The target is a bacterial tRNA-specific adenosine deaminase.

Target sequence: MNDQDYMRCALELAQQAREAGEVPVGAIVVKDGEIIGRGFNQPIRGSDPTAHAEIMALRDAARFLGNYRLPGCTLVVTLEPCVMCTGAIFHARVERVVFGARDPKTGVGGSVINLYAETRLNHHANQITGGVLEDECSALISDFFRARRKANS

Starting binder sequence: GRISLSDDDRLFELFKAFQASSSALFDAWFEDGEDDPELMDALYAPFMKNHDRFMDYVEERKNS

Here is the predicted structure of the unmutated complex.
């Protein structure tokens, strides 16, 4: 499976967030070609402001491996990570990050700052790729907010 | 106007404070810290404070 194939798996998880009334973001963790962790955005449903797709996927992968360190893992997420999720990614020693849509307001993978390019930071995520299925990832989010406005009119 | 931690010591220090508090929170999650809500509340407060201080400063830099 390539990055686009993995992003389609993350998009399926984003649809689960949408069905739960959440902003549709999905994430997976991949190690050695296998999906070992899955998560979707659920901060409202979970009453947990940290329940972003990335954090849920990282925790799922950590339970699968029995280890909070995730060396050799790739995180694939439909939306550019924020600083909260980047803290979790660095803490877990994730090696590679792949994201779909950019987040111009809070994204720290190149939008407001690129924390993954910072040489003063002690992290292992040296590979970051954005824009994978970007239009599909972006449309899912914009369609969600558009549908929400219509439902409230 | 490119924002970088290498060129701004205050931004670097704010991120390091955030990183320390996020690591404490994430360690507690792995060690079943959710079975202790007082511990989790004590870890959430500095995490969110440091998160907000960092992002507020990034936003100031982006807009200046």
């Amino acid at each position: 499976m390539n990055d686009q194939d993995y992003m389609r798996c993350a998009l399926e998880l984003a649809q689960q967030a949408r069905e739960a009334g959440e902003v549709p973001v999905g994430a997976i963790v991949v190690k050695d070609g296998e999906i070992i962790g899955r998560g979707f955005n659920q901060p409202i449903r979970g009453s947990d402001p940290t329940a972003h797709a990335e954090i849920m996927a990282l925790r799922d992968a950590a339970r699968f491996l029995g280890n909070y360190r995730l060396p050799g893992c790739t995180l694939v997420v439909t939306l550019e990570p924020c600083v909260m999720c980047t803290g979790a990614i660095f803490h877990a020693r994730v090696e590679r990050v792949v994201f779909g849509a950019r987040d111009p307001k809070t994204g720290v993978g190149g939008s407001v700052i690129n924390l993954y390019a910072e040489t003063r930071l002690n992290h292992h995520a040296n590979q970051i790729t954005g824009g994978v299925l970007e239009d599909e990832c972006s449309a899912l989010i914009s369609d969600f907010f558009r549908a929400r406005r219509k439902a409230n009119s | 106007g490119r924002i970088s931690l290498s060129d701004d010591d205050r931004l670097f220090e704010l991120f390091k404070a955030f990183q320390a508090s996020s690591s404490a929170l994430f360690d507690a999650w792995f060690e079943d810290g959710e079975d202790d809500p007082e511990l989790m509340d004590a870890l959430y407060a500095p995490f969110m404070k440091n998160h907000d201080r960092f992002m507020d400063y990034v936003e100031e830099r982006k807009n200046s």

Every structure and binding effect here, however plausible, is a computed prediction and not a measurement.

We begin with a mutant that combines F12V in the binder's first helix with H51E in its second, and the predicted interface becomes weaker. In the parent, the binder's Phe12 lies against the target's Arg120 and Leu121, whereas the shorter valine reaches only Arg120. Glu51 stays against the target's Val83, but puts a charge beside that nonpolar side chain. Either change could be costly, and this mutant cannot separate them.

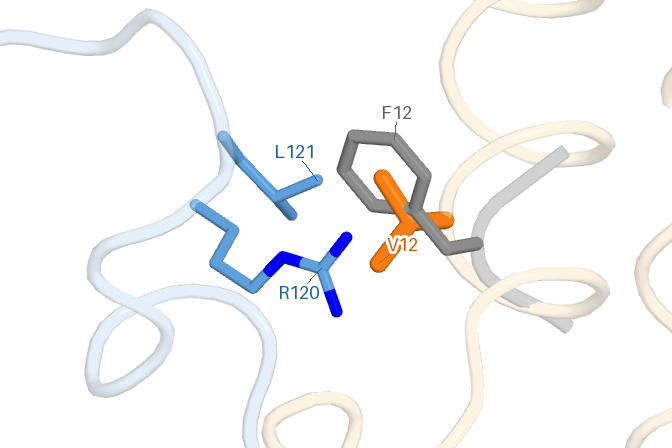
F12V beside the target's Arg120 and Leu121, with the old side chain in gray, the new one in orange and target residues in blue. In every panel, a dashed line is a polar contact in that particular model; the text counts only contacts that most of the models share.

Next comes S23L, in the first helix, which is predicted to make a poorer binder than the parent. Serine donates or accepts a hydrogen bond with the target's His91; leucine can only rest against the ring. The binder's Phe26 also loses its own contact with His91. I read this as a site that prefers a small or polar partner to added hydrophobic bulk.

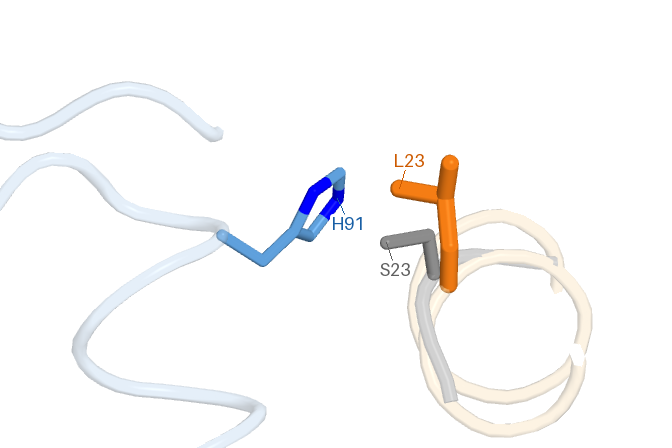
S23L next to the target's His91.

Introduced into the binder's N-terminal loop, L5M severely compromises the predicted affinity. Leu5 nestles among the target's Leu115, Glu118 and Leu121, while its backbone hydrogen-bonds to Glu118 and Arg120. Methionine holds none of this, and the binder's Ile3, Ser4 and Ser6 lose their contacts too. Both side chains are hydrophobic, so it is probably leucine's branched shape that seats this stretch of chain on the target.

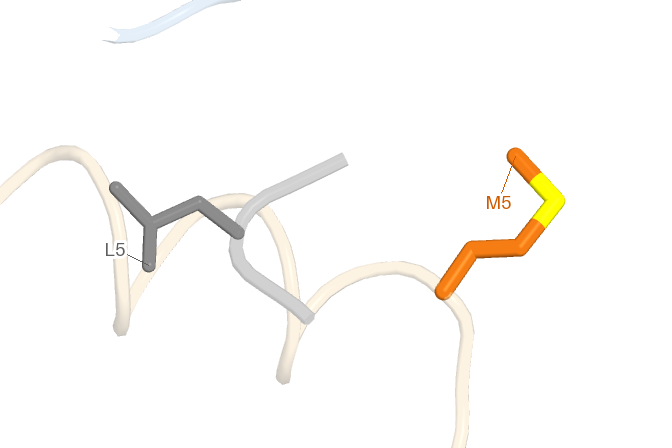
L5M, with the old binder overlaid on the new pose and no target residue near enough to show.

The way I read the model, F30M together with H51E is a loss for binding. At the binder's position 30, methionine meets the target's Ala62 and Tyr68, just as phenylalanine does, and Glu51 still meets the target's Val83. The contacts therefore don't explain the result. Losing an aromatic ring beside Tyr68 could matter, as could the new charge. H51E has now appeared in two weaker mutants, which makes it suspect without proving it responsible.

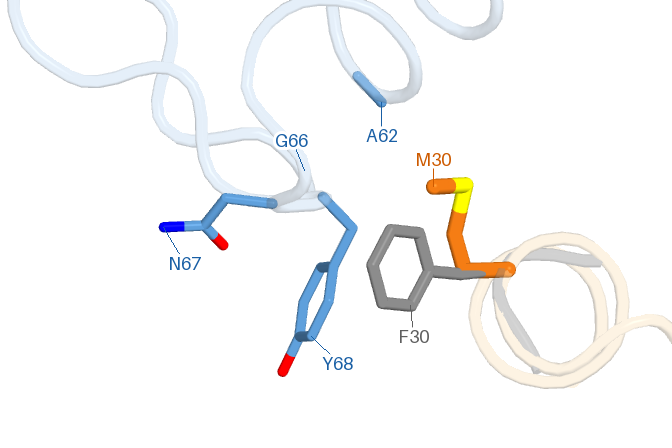
F30M with the target's Ala62, Gly66, Asn67 and Tyr68.

Against the parent, the K62R mutant ties on predicted affinity. Near the end of the binder's second helix, lysine and arginine both lie against the target's Val112, and each offers a long stem with a positive tip. The backbone hydrogen bond from the binder's Ser6 to the target's Glu118 drops out at no evident cost. We keep the parent.

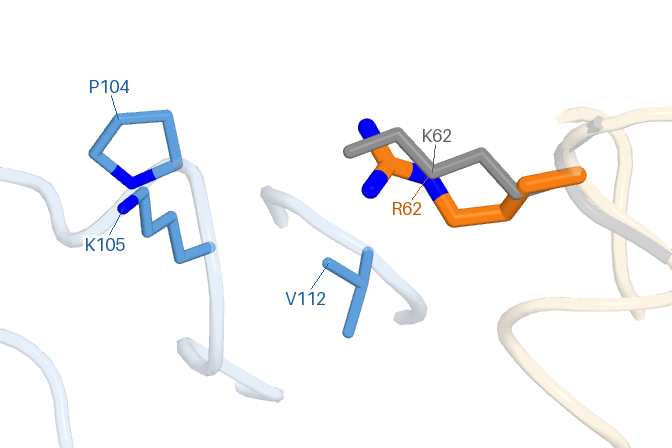
K62R with the target's Pro104, Lys105 and Val112.

According to the structural model, F47I decreases binding. From the binder's second helix, Phe47 reaches the target's Met84, and isoleucine makes no lasting contact with the target at all. The binder's Phe18 also slips off the target's Gly87. Isoleucine is hydrophobic, but it is shorter and branches close to the backbone, so the likely problem is reach.

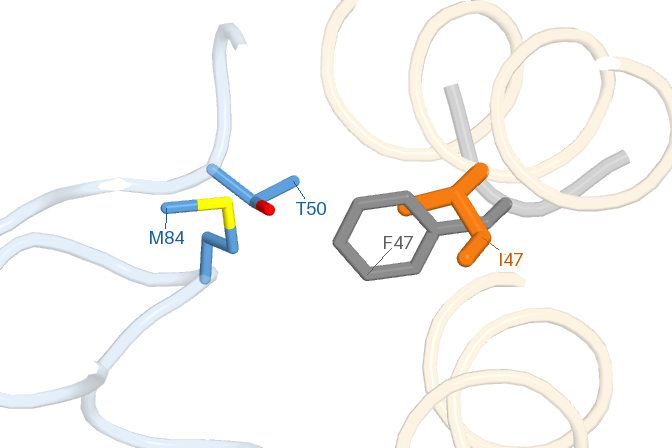
F47I with the target's Thr50 and Met84.

Under I3L and L11I together, the modelled interface becomes weaker. In the binder's N-terminal loop, Leu3 touches the target's Ile113 as Ile3 does, and in the first helix, position 11 only grazes that same residue before and after. The contacts offer little explanation. Moving a branch point can alter the fit, and isoleucine suits a helix less well than leucine, but we cannot assign the loss to either substitution.

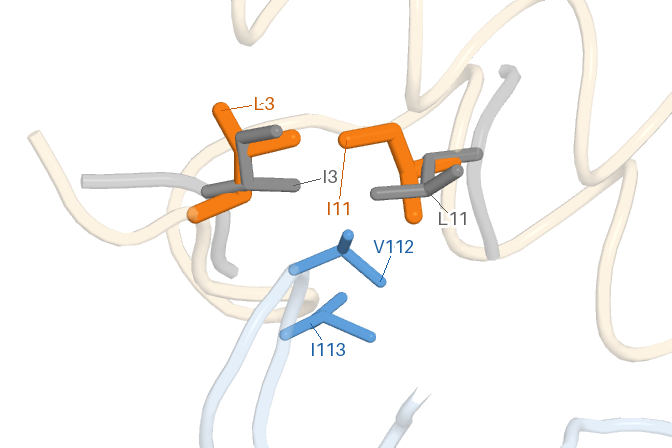
I3L and L11I near the target's Val112 and Ile113.

Compared with the parent, W29Y plus F47I is predicted to leave a much poorer binder. The binder's Trp29 spreads across the target's Thr50, Ile55 and Arg59. Tyrosine keeps the latter two contacts and hydrogen-bonds to the target's Asp48 and Thr50, but the salt bridge from the binder's Glu34 to Arg59 disappears. Ile47 again falls short of the target's Met84. The loss exceeds that of F47I alone, which suggests that, at least alongside Ile47, new hydrogen bonds do not replace tryptophan's broad ring.

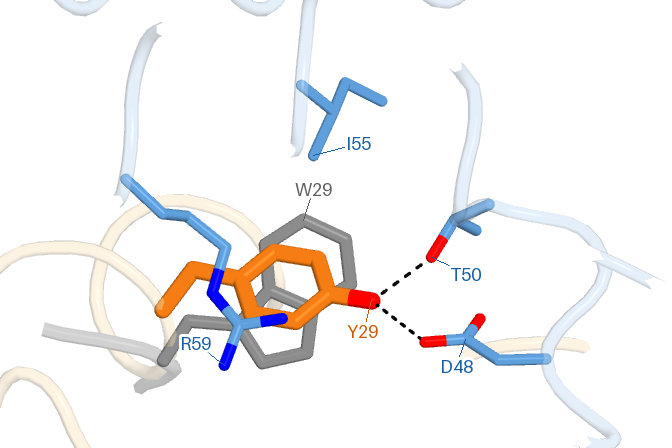
W29Y among the target's Asp48, Thr50, Ile55 and Arg59.

Placed in the binder's second helix, Y44F conserves the predicted affinity. Tyrosine rests on the target's Thr50; phenylalanine does so too and also touches the neighboring Pro49. The ring seems to do the work here, and the hydroxyl looks dispensable. With nothing gained, the parent stays.

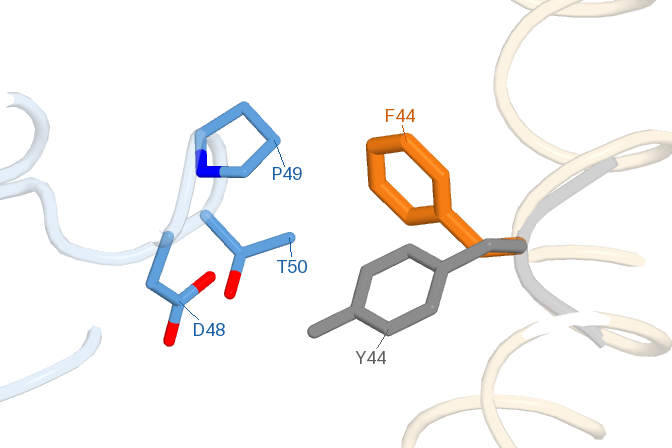
Y44F beside the target's Asp48, Pro49 and Thr50.

As I see the prediction, L11D is a major loss for binding. The binder's Leu11 only brushes the target's Ile113, and aspartate gives up even that. The damage spreads further: the binder's Ser4 and Ser6 lose hydrogen bonds to the target's Glu118, and its Lys62 leaves the target's Val112. Perhaps Leu11 helps hold this end of the binder in shape, a job that a short, charged side chain would do badly.

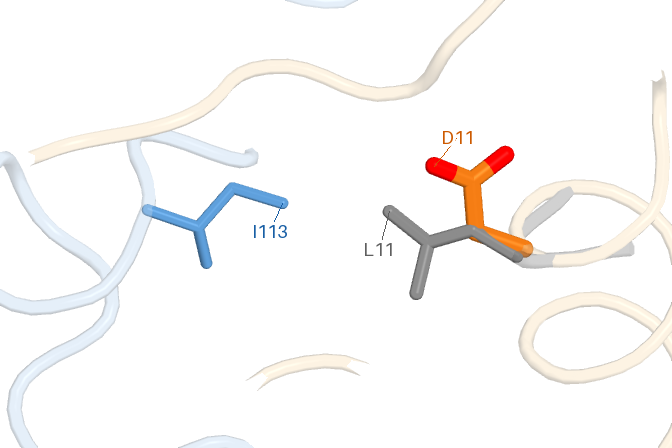
L11D near the target's Ile113.

Against the parent, the mutant carrying S23D and F47M wins on predicted affinity. The binder's Asp23 keeps serine's hydrogen bond to the target's His91 and also sits snugly against it. Met47 preserves the contact with the target's Met84, plausibly because its long, flexible chain reaches where isoleucine cannot. The binder's Glu34 also gains a salt bridge to the target's Arg63. We cannot divide the credit from this mutant alone, and both substitutions go forward in the new parent.

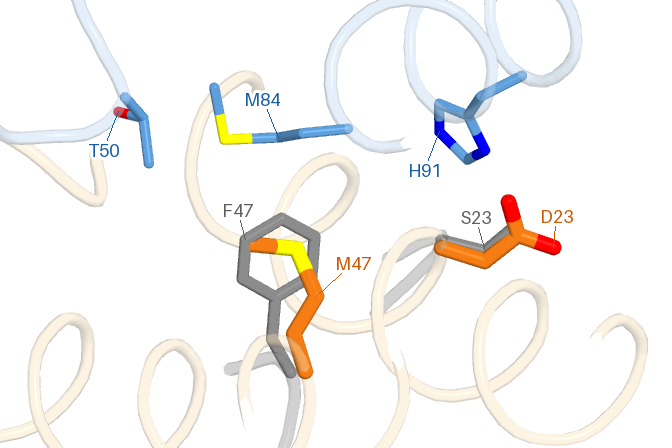
F47M and S23D with the target's Thr50, Met84 and His91.

According to the model, F12Y with L25I leaves binding essentially unaffected. The binder's Tyr12 covers the target's Arg120 and Leu121 just as phenylalanine does, consistent with an aromatic ring being what this site needs. Further along the first helix, Leu25 only skims the target's Thr50, and isoleucine lets that contact go. Neither substitution is kept.

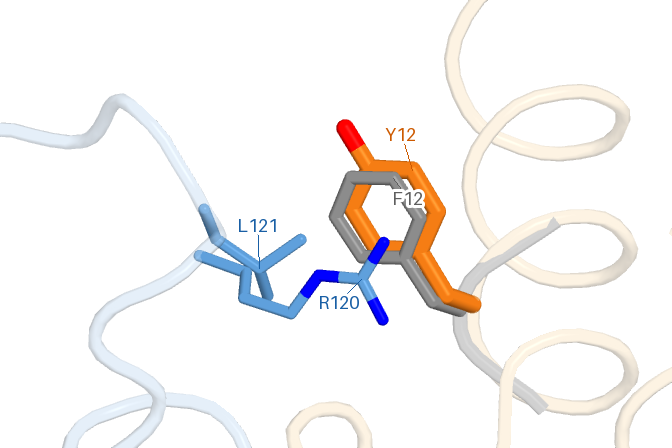
F12Y against the target's Arg120 and Leu121.

Under D23S, which restores the binder's original serine, the predicted interface becomes neither stronger nor weaker. Aspartate's hydrogen bond and close fit with the target's His91 dwindle to a glancing touch. This mutant is effectively the starting design with F47M alone, so the tie suggests that methionine supplies most of the earlier gain. The parent retains Asp23.

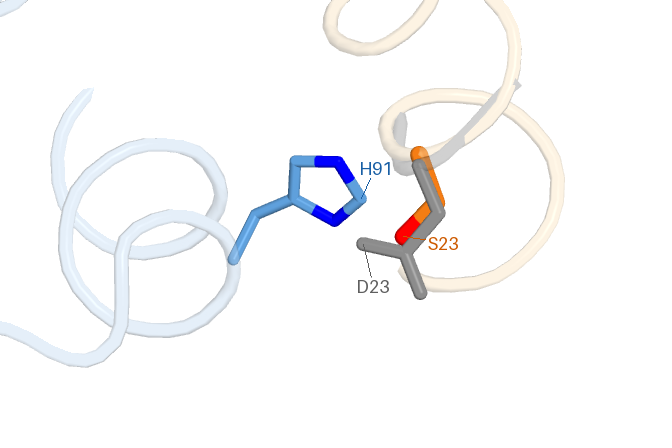
D23S beside the target's His91.

Relative to the parent, S4R is predicted to leave binding much as it is. In the N-terminal loop, serine hydrogen-bonds to the target's Glu118. You might expect arginine to form a salt bridge there, but it only brushes Glu118 and the adjacent Ala117. Meanwhile, the binder's Ser6 regains a backbone hydrogen bond to Glu118, and its Ile3 leaves the target's Ile113. The loop's gains and losses may simply balance, and we stay with the parent.

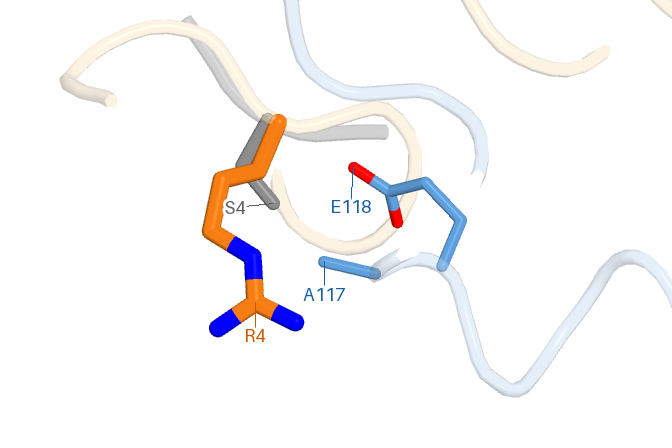
S4R near the target's Ala117 and Glu118.

Introduced together, L25V and K62E conserve the computed affinity. The binder's Val25 gives up leucine's faint contact with the target's Thr50, and its Glu62 keeps only a light touch on the target's Val112. Even a charge reversal is tolerated in this pair, so both positions appear peripheral. The parent is unchanged.

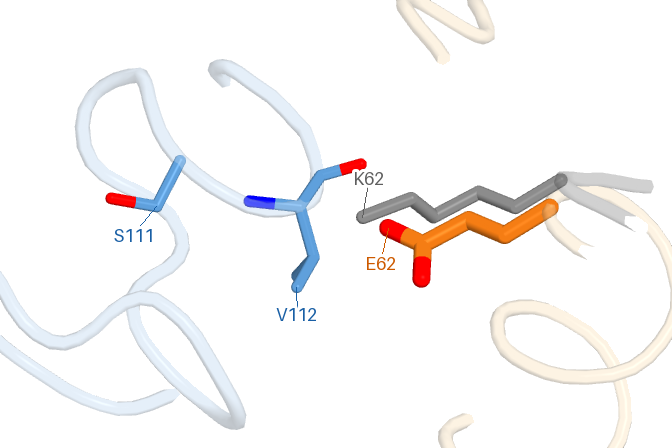
K62E with the target's Ser111 and Val112.

On my reading of the prediction, E34S with M55K is a loss for binding. From the loop between the binder's helices, Glu34 forms salt bridges with the target's Arg59 and Arg63, and serine loses both. In the second helix, Met55 lies against the target's Val83, whereas lysine leaves it and just grazes the target's Thr106. We have removed charge pairing and a hydrophobic contact at once, and either could account for the result.

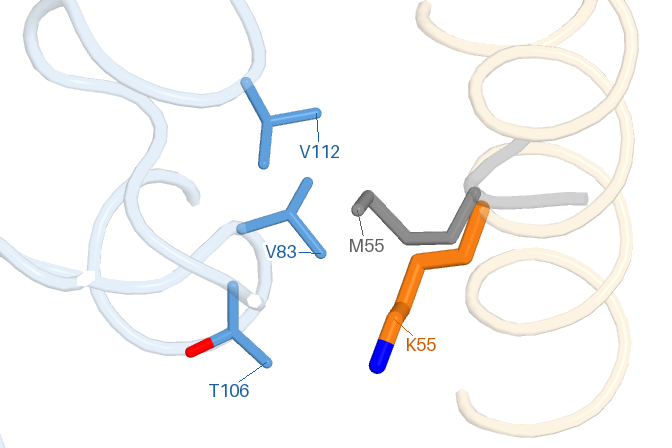
M55K with the target's Val83, Thr106 and Val112.

Against the parent, the D32K mutant wins on predicted affinity. Neither aspartate nor lysine at this position, late in the binder's first helix, makes a persistent contact with the target, and the binder's Asp23 actually loses its hydrogen bond to the target's His91. The contacts don't explain the gain. One possibility is that lysine steadies the end of the helix in a very acidic stretch of the binder. This mutant becomes the parent.

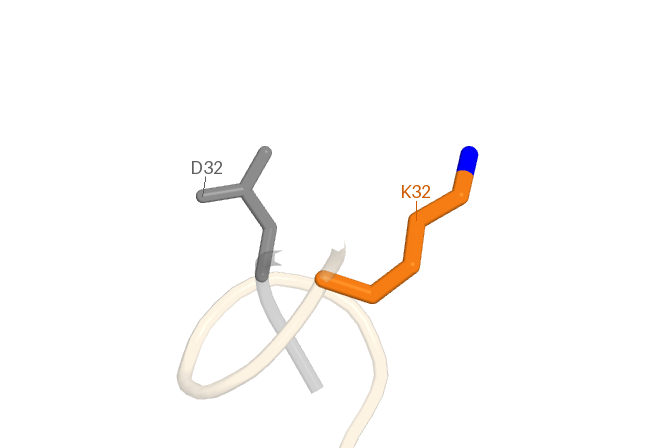
D32K, with no target residue close enough to be drawn.

According to the structural model, K62R in this new parent leaves binding unaffected. Arginine again takes over lysine's contact with the target's Val112. The salt bridge from the binder's Glu34 to the target's Arg63 is lost without apparent penalty, so that particular pairing may contribute little. Lys62 stays.

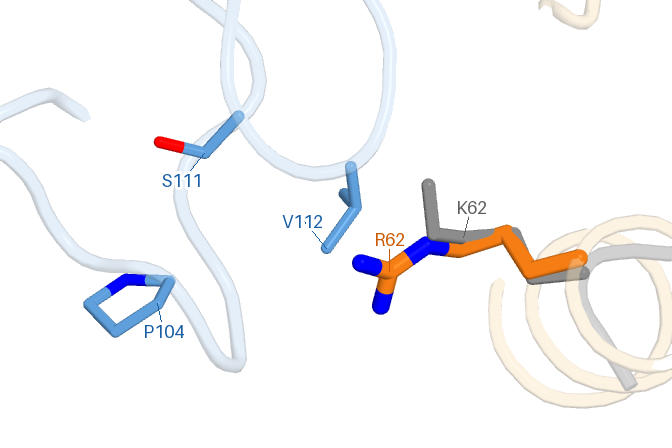
K62R with the target's Pro104, Ser111 and Val112.

The best design overall carries S23D, D32K and F47M. It is predicted to bind better than the starting design, and its interface is modelled with confidence.

Final binder sequence: GRISLSDDDRLFELFKAFQASSDALFDAWFEKGEDDPELMDALYAPMMKNHDRFMDYVEERKNS

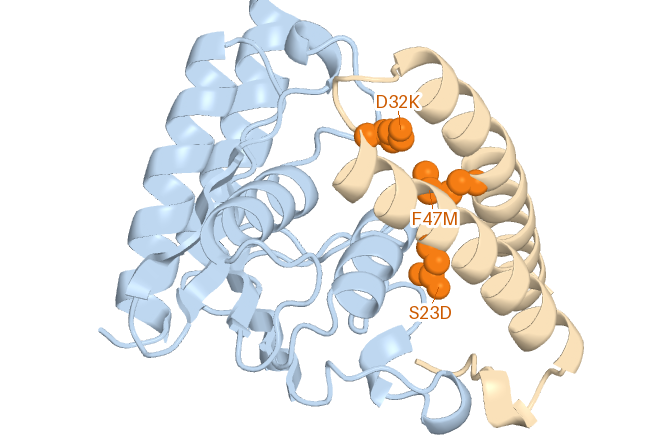
The final complex, with the target in pale blue, the binder in pale orange and the side chains that differ from the start as orange spheres.

So what does this target want? The predictions favor a broad hydrophobic face with polar partners at its edges. Leucine at binder position 5 appears to anchor the N-terminal loop beside the target's Glu118 and Leu121, and leucine is best left at 11 despite its slight contact. Phenylalanine or tyrosine suits position 12, over the target's Arg120 and Leu121, and position 44, beside its Thr50. The binder's Trp29 is worth keeping against the target's Arg59, and position 47 needs the reach to meet the target's Met84, with methionine apparently the best of those tried.

The binder's Phe15, Phe18, Phe26 and Phe54 fill out that face, and its Asp9 and Asp27 pair with the target's Arg120 and His91, though none is tested by substitution. The case for the binder's Ile3, Phe30, Glu34, His51 and Met55 rests on paired substitutions only. Position 23, beside the target's His91, does well with serine or aspartate, lysine is favored over aspartate at 32, and positions 4, 25 and 62 accept the changes tried.

The predictions argue against methionine at binder position 5, aspartate at 11, leucine at 23 and isoleucine at 47, and more tentatively against shrinking the rings at 12 and 29 or placing new charges beside the target's Val83. For this target, they favor side chains with the right shape and reach, since hydrophobicity alone is not enough.